# Nanobody mutations at the surface of a DUF2093 protein

The nanobody covered a patch of the DUF2093 domain-containing protein from Hyphomicrobiaceae where two strands were joined by a short loop of small, uncharged residues. Neighbouring loops and a helix added charged and polar groups around it.

Target sequence: MSTADTLLGLKTEARVKYLDSDFQVMAPGDFVRCAVTAKPIAISDLKYWSVDLQEPYLNAEVSARRYKELQEQK

Starting nanobody: QVKLEESGGGLVQAGRSLRLSCAASEHTSSFRYMGWFRQAPGKERESVAVITTRYGSTSYADSVKGRFTISRDNAKKTLYLQMNSLKPEDTAVYYCAARGPDLQGVWSWGQGTQVTVSS

Predicted starting complex, target first:
């Protein structure tokens, strides 16, 4: 847990299952880690994810980059 | 089962450097995240540095930014932590950790290596 995580109250990593319109907390915690940037994302700020990959993303830009990357790999 | 073994710890004077190594039982590309964590006496374990294995993107604790560098060598199945400009407050047991692509999984931990920084 980083100093930034502690300052923001991000002490315990949650385990989350991602669904089409929502996510389900499987084990309680304060944050998840962005699958692309490694940065912590507070559960209250979590807005972007992939259901198929079960990956959370820091923000819209990261999510869009990941989506474009996957389309180009087809 | 993933096995992780840390090395490179020791006693060192403040201002000096150490390089920690972590030998993994699998190539580093088999994990989604790898990282270094530390626990000082009487304190909770804290994240020091985390790397995403696909992108090589890193996240550091504010207390170590600019001084510590996480890196990996996939072929050697090894994770590194270069620790420069060490301070007494960096004294802790340092743990290597890895987590697979299953985001519902948990971190796997090494047994730790002691780093002691004297003034």
């Amino acid at each position: 847990m980083s100093t930034a995580d502690t300052l923001l109250g991000l002490k315990t990593e949650a385990r989350v299952k991602y669904l089409d319109s929502d996510f389900q907390v499987m084990a309680p915690g304060d944050f998840v880690r962005c699958a692309v940037t490694a940065k912590p994302i507070a559960i209250s700020d979590l807005k972007y994810w992939s259901v198929d990959l079960q990956e959370p993303y820091l923000n819209a830009e990261v999510s869009a980059r990941r989506y474009k990357e996957l389309q180009e790999q087809k | 089962q993933v096995k992780l073994e840390e090395s490179g710890g020791g006693l060192v004077q403040a201002g000096r450097s150490l390089r920690l190594s972590c030998a993994a039982s699998e190539h580093t590309s088999s994990f989604r995240y790898m990282g270094w964590f530390r626990q000082a006496p009487g304190k909770e374990r804290e994240s020091v540095a985390v790397i995403t294995t696909r992108y090589g993107s890193t996240s550091y604790a504010d207390s170590v930014k600019g001084r510590f560098t996480i890196s990996r060598d996939n072929a050697k199945k090894t994770l590194y932590l270069q620790m420069n400009s060490l301070k007494p407050e960096d004294t802790a047991v340092y743990y290597c950790a890895a987590r697979g692509p299953d985001l519902q999984g948990v971190w796997s931990w090494g047994q730790g290596t002691q780093v002691t920084v004297s003034s």

Residues are numbered sequentially along each chain, not by an antibody scheme. At the start, the binder's CDR1 loop lay against target Arg33 and Ala35, CDR2 covered target Val36 to Ala38 and reached Glu69, and CDR3 met target Glu13, Arg15 and Gln54. All structures and binding effects were computed, not measured. Each variant was made from, and compared with, the best design so far, called the reference.

1. The pair p.Tyr33Phe in CDR1 and p.Leu103Pro in CDR3 was predicted to improve binding and gave the new reference. Without its hydroxyl, binder residue 33 lost a hydrogen bond to the backbone of target Arg33, but the ring stayed against Arg33 and Ala35 and also met Cys34. Binder Pro103 rested on target Gln54 as leucine had, and binder Gln104 gained a hydrogen bond to that residue. Neither mutation could be credited separately.

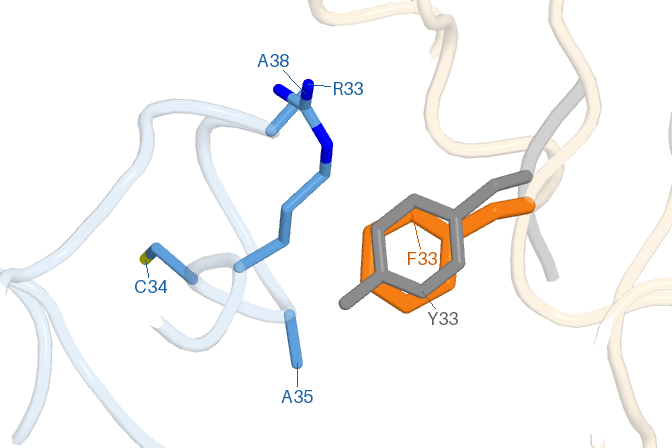
The p.Tyr33Phe mutation, with the old side chain in gray, the new one in orange, and target Arg33, Cys34, Ala35 and Ala38 in blue. Each close-up shows one of several predicted models, with close polar atoms joined by dashes; the discussion ignores those that don't recur across predictions.

2. On its own, p.Phe33Arg was predicted to impair binding severely. The variant could not be placed reliably on the target, so its contacts were unknown. The phenyl ring had lain against target Arg33, Cys34 and Ala35, and a flexible positive side chain would plausibly fit that surface poorly while repelling the target arginine.

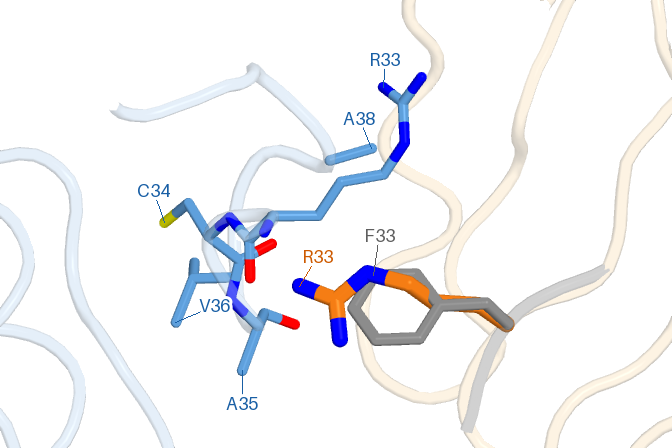
The p.Phe33Arg variant laid onto the reference pose, beside target Arg33 to Val36 and Ala38.

3. A large predicted impairment followed p.Thr52Tyr in CDR2 with p.Gly105Arg in CDR3, and both were dropped. Binder Thr52 had sat against target Ala38, while binder Gly105 had only grazed target Arg15. No dependable arrangement emerged for the variant. Crowding by the tyrosine and repulsion between the arginines were both possible causes.

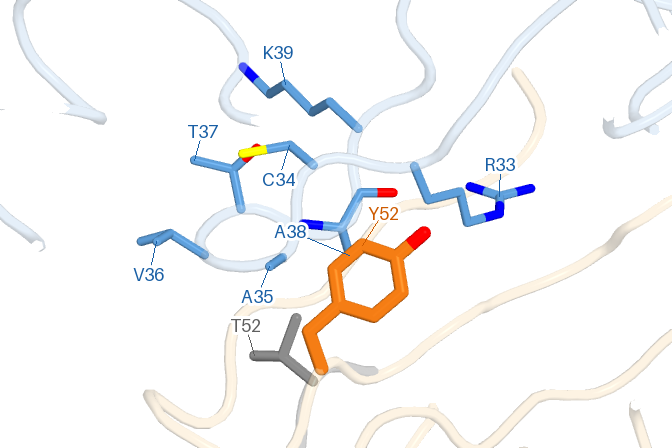
The p.Thr52Tyr mutation overlaid on the reference pose, with target Arg33 through Lys39.

4. The single mutation p.Pro103Tyr was predicted to improve binding and was carried forward. Proline had leaned on target Gln54, whereas tyrosine lay against target Arg33, Ala35, Glu55 and Pro56 and hydrogen-bonded to the Arg33 backbone. A broad ring with a polar tip seemed well suited to bridging these two stretches of target. Elsewhere, binder Gln104 switched its hydrogen bond to the backbone of target Gln54, and binder Phe33 reached target Ala38. The gain came although binder Trp107 lost its hydrogen bond to target Glu13 and binder Arg32 now lay near the like-charged target Arg66.

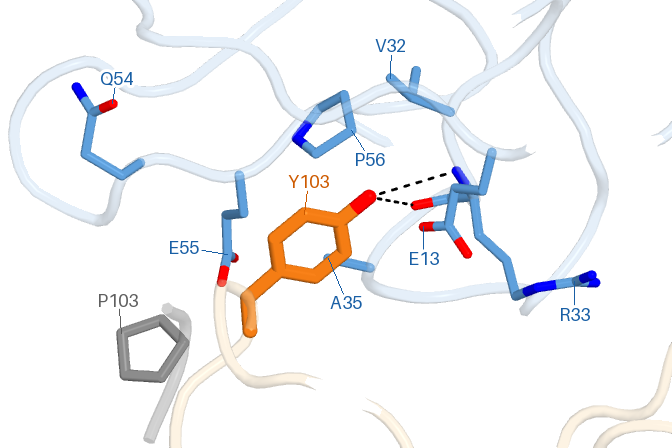
The p.Pro103Tyr mutation, with the old binder laid onto the new pose, among target residues including Arg33, Ala35, Glu55 and Pro56.

5. Together, p.Arg32Leu in CDR1 and p.Arg54Lys in CDR2 were predicted to improve binding, making this variant the reference. Binder Arg32 had formed a salt bridge with target Glu55 while lying near target Arg66; leucine did neither and merely brushed target Ala35. Binder Lys54 kept the salt bridge to target Glu69 and remained close to Arg66. Binder Thr52 gained packing and a backbone hydrogen bond at target Val36. Relief of charge repulsion may have outweighed the lost salt bridge, but the two mutations were not separated.

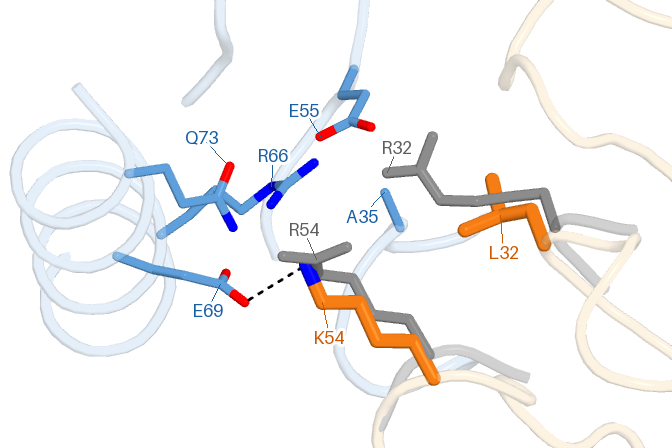
The p.Arg54Lys and p.Arg32Leu mutations with target Ala35, Glu55, Arg66, Glu69 and Gln73.

6. Combining p.Tyr103Pro and p.Gln104Asp in CDR3 was predicted to impair binding greatly. Proline exchanged the tyrosine's broad contacts for packing against target Gln54. Binder Gln104 had hydrogen-bonded to the backbones of target Val16 and Gln54, but aspartate only skimmed target Arg15. The salt bridge from binder Lys54 to target Glu69 also disappeared. Either mutation could have been responsible.

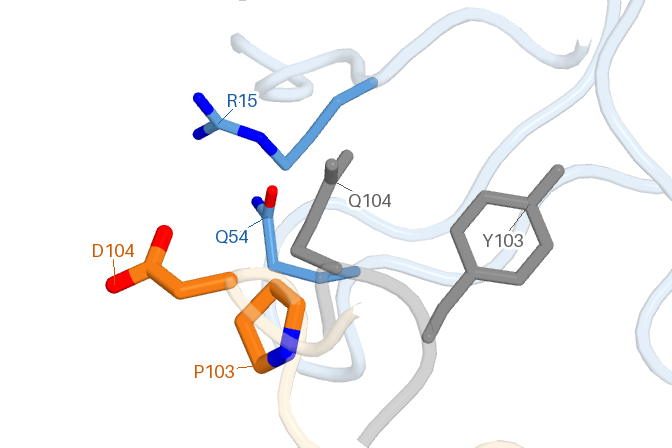
The p.Tyr103Pro and p.Gln104Asp mutations near target Arg15 and Gln54, with the old binder laid onto the new pose.

7. Binding was predicted to be strongly impaired by p.Arg99Lys with p.Gln104Asp, both in CDR3. Binder Lys99 preserved the salt bridge to target Glu13, whereas binder Asp104 again lost the backbone hydrogen bonds. That made aspartate the likelier cause: it is shorter than glutamine, and its charged side chain cannot donate a hydrogen bond as an amide can.

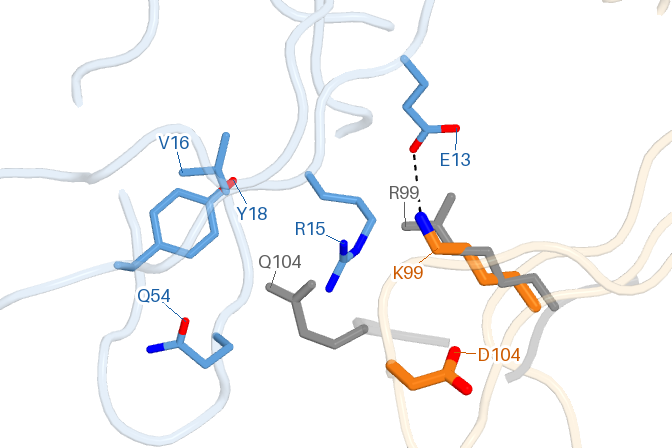
The p.Gln104Asp and p.Arg99Lys mutations with target Glu13, Arg15, Val16, Tyr18 and Gln54.

8. The CDR3 mutations p.Pro101Tyr and p.Gln104Asp were predicted to impair binding markedly. Binder residue 101 made no lasting target contact in either form. Binder Asp104 lacked the glutamine's hydrogen bonds, and neighbouring Tyr103 left target Arg33 and Ala35 and touched Lys17. This suggested that glutamine helped position the loop, although removing a rigid proline could also have reshaped it.

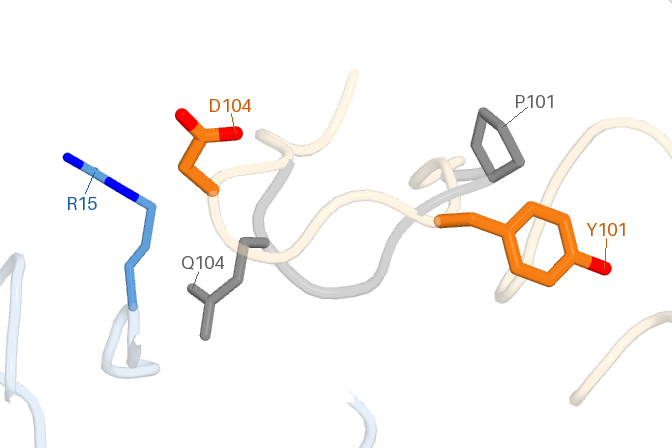
The p.Gln104Asp and p.Pro101Tyr mutations with target Arg15, the old binder superimposed on the new pose.

9. With p.Lys54Leu in CDR2 and p.Tyr103Leu in CDR3, predicted binding was heavily impaired. Binder Leu54 could not form the salt bridge to target Glu69, and binder Leu103 met target Gln54 in place of the tyrosine's partners. The nanobody shifted, and its Gln104 lost hold of target Gln54. Hydrophobic bulk was apparently a poor substitute at one or both positions.

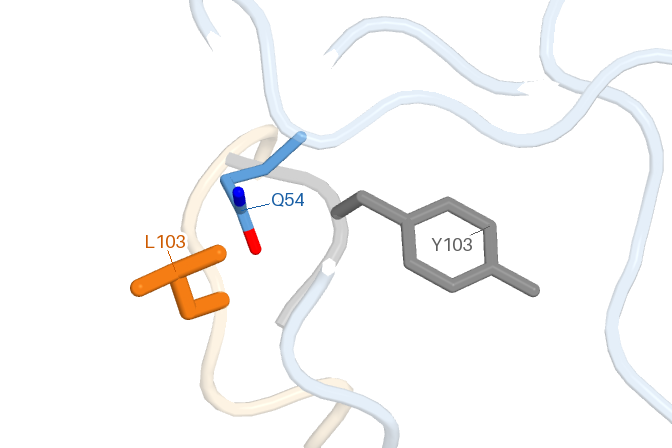
The p.Tyr103Leu mutation beside target Gln54, with the old binder laid onto the new pose.

10. In CDR2, p.Tyr55Arg plus p.Ser59Met was predicted to impair binding severely. Binder Tyr55 had rested on target Val36 and Glu69 and hydrogen-bonded to Arg66 and Glu69, while binder Ser59 had fitted against target Ala38 and Lys39. The variant's placement was too uncertain to read. Added positive charge near target Arg66, or excess bulk at binder position 59, might have been the obstacle.

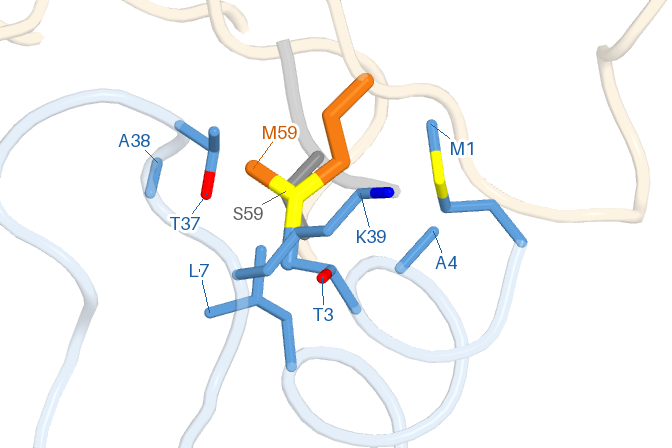
The p.Ser59Met mutation with target residues including Leu7, Thr37, Ala38 and Lys39.

11. Made alone, p.Tyr103Pro was predicted to impair binding sharply. Proline made only glancing contact with target Leu53, Gln54 and Glu55, losing the aromatic packing and the hydrogen bond to the target Arg33 backbone. A new hydrogen bond from binder Ser57 to the target Val36 backbone did not compensate. This mirrored variant 4 and showed that one of the mutations in variant 6 was enough for a large predicted loss.

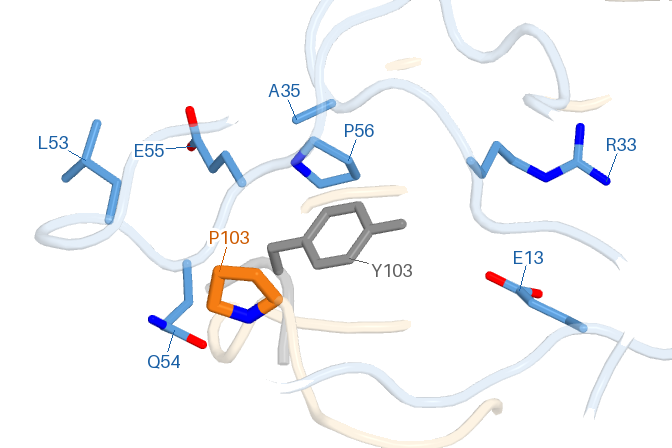
The p.Tyr103Pro mutation with target Glu13, Arg33, Ala35 and Leu53 through Pro56.

12. Pairing p.Phe33Tyr in CDR1 with p.Ser59Gln in CDR2 was predicted to impair binding greatly. Binder Tyr33 recovered its hydrogen bond to the target Arg33 backbone but lost Ala38, and binder Gln59 kept target Ala38 but lost Lys39. The nanobody moved, and its Lys54 no longer paired with target Glu69. Whichever mutation drove this, restoring a hydrogen bond did not ensure a better predicted interface.

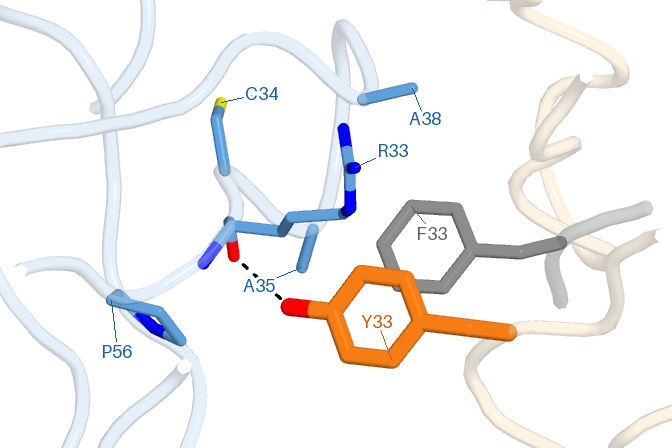
The p.Phe33Tyr mutation with target Arg33, Cys34, Ala35, Ala38 and Pro56.

13. A severe impairment of binding was predicted for p.Arg99His with p.Gln104Tyr in CDR3. No trustworthy complex was obtained. Histidine, shorter and mostly neutral, would probably not sustain the salt bridge to target Glu13, and tyrosine would struggle to copy the glutamine's bonds to the backbones of target Val16 and Gln54.

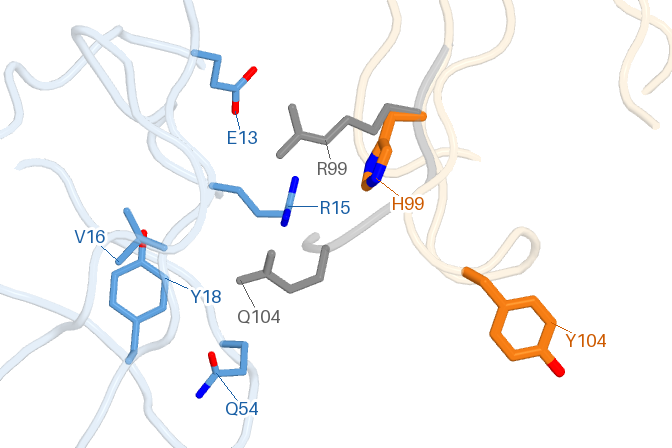
The p.Gln104Tyr and p.Arg99His variant laid onto the reference pose, with target Glu13, Arg15, Val16, Tyr18 and Gln54.

14. Introducing p.Ser59Leu in CDR2 and p.Arg99Val in CDR3 was predicted to impair binding strongly. The binding geometry was left unresolved. Valine has no charge to offer target Glu13, and leucine may have been too large beside target Ala38 and Lys39, but their effects could not be told apart.

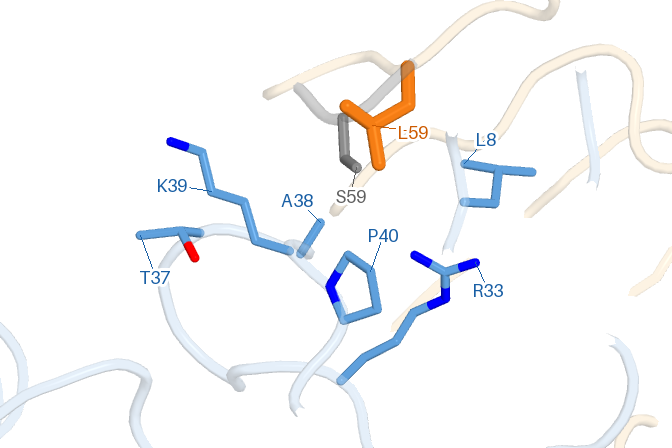
The p.Ser59Leu mutation with target Leu8, Arg33 and Thr37 through Pro40.

15. By itself, p.Phe33Val in CDR1 was predicted to impair binding greatly. There was no reliable structure to inspect, but a short, branched side chain probably could not span target Arg33, Ala35 and Ala38 as the ring had. With variant 2, this suggested a need for a flat aromatic surface, beyond length or hydrophobicity alone.

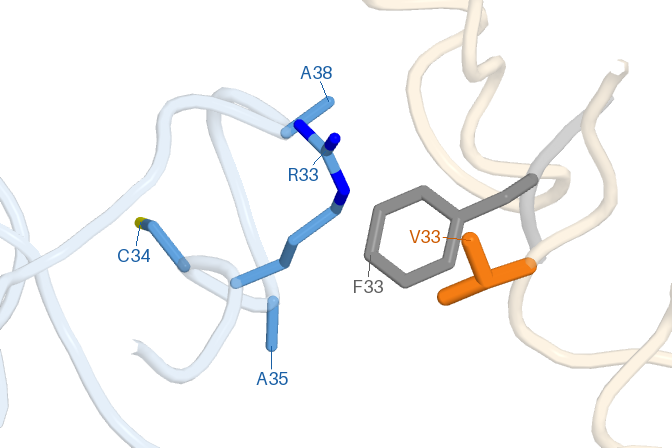
The p.Phe33Val mutation with target Arg33, Cys34, Ala35 and Ala38.

16. The CDR2 pair p.Tyr55Ser and p.Ser59Arg was predicted to impair binding severely, leaving the reference unchanged. This variant had no convincing placement either. Serine was probably too short to reach the tyrosine's partners, target Val36, Arg66 and Glu69, while arginine would bring bulk and positive charge next to target Lys39.

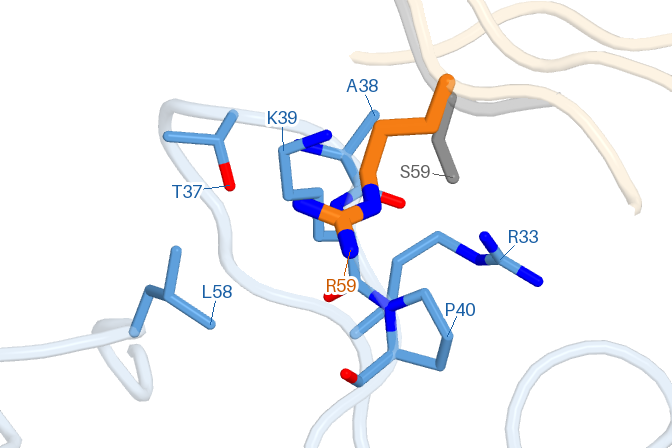
The p.Ser59Arg mutation overlaid on the reference pose, with target Arg33, Thr37 through Pro40 and Leu58.

The best design was variant 5, which differed from the start by p.Arg32Leu, p.Tyr33Phe, p.Arg54Lys and p.Leu103Tyr. It was predicted to bind far better than the starting nanobody, and its interface was modelled with moderate confidence.

Final nanobody: QVKLEESGGGLVQAGRSLRLSCAASEHTSSFLFMGWFRQAPGKERESVAVITTKYGSTSYADSVKGRFTISRDNAKKTLYLQMNSLKPEDTAVYYCAARGPDYQGVWSWGQGTQVTVSS

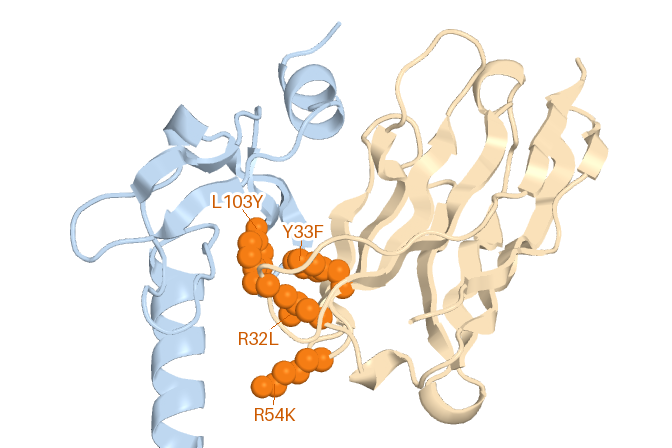
The whole final complex, with the target in pale blue, the binder in pale orange and the side chains that differ from the start as orange spheres.

For this target, the predictions most clearly favored two aromatic binder residues against target Arg33 and Ala35: phenylalanine at position 33, and tyrosine at 103, which also bonded to the target backbone and reached Glu55 and Pro56. Single mutations argued against arginine or valine at 33 and proline at 103.

The other preferences were less certain because they came from paired mutations. The favored binder had the amide of Gln104 on the backbones of target Val16 and Gln54, and its Tyr55 between target Val36 and the helix bearing Arg66 and Glu69. It placed positive side chains at positions 99 and 54, opposite target Glu13 and Glu69 respectively, an uncharged residue at 32, and small residues at 52 and 59 along target Val36 to Lys39. Designs with aspartate at 104, larger side chains at 52 or 59, no ring at 55, or no positive charge at 54 or 99 were all predicted to bind much worse.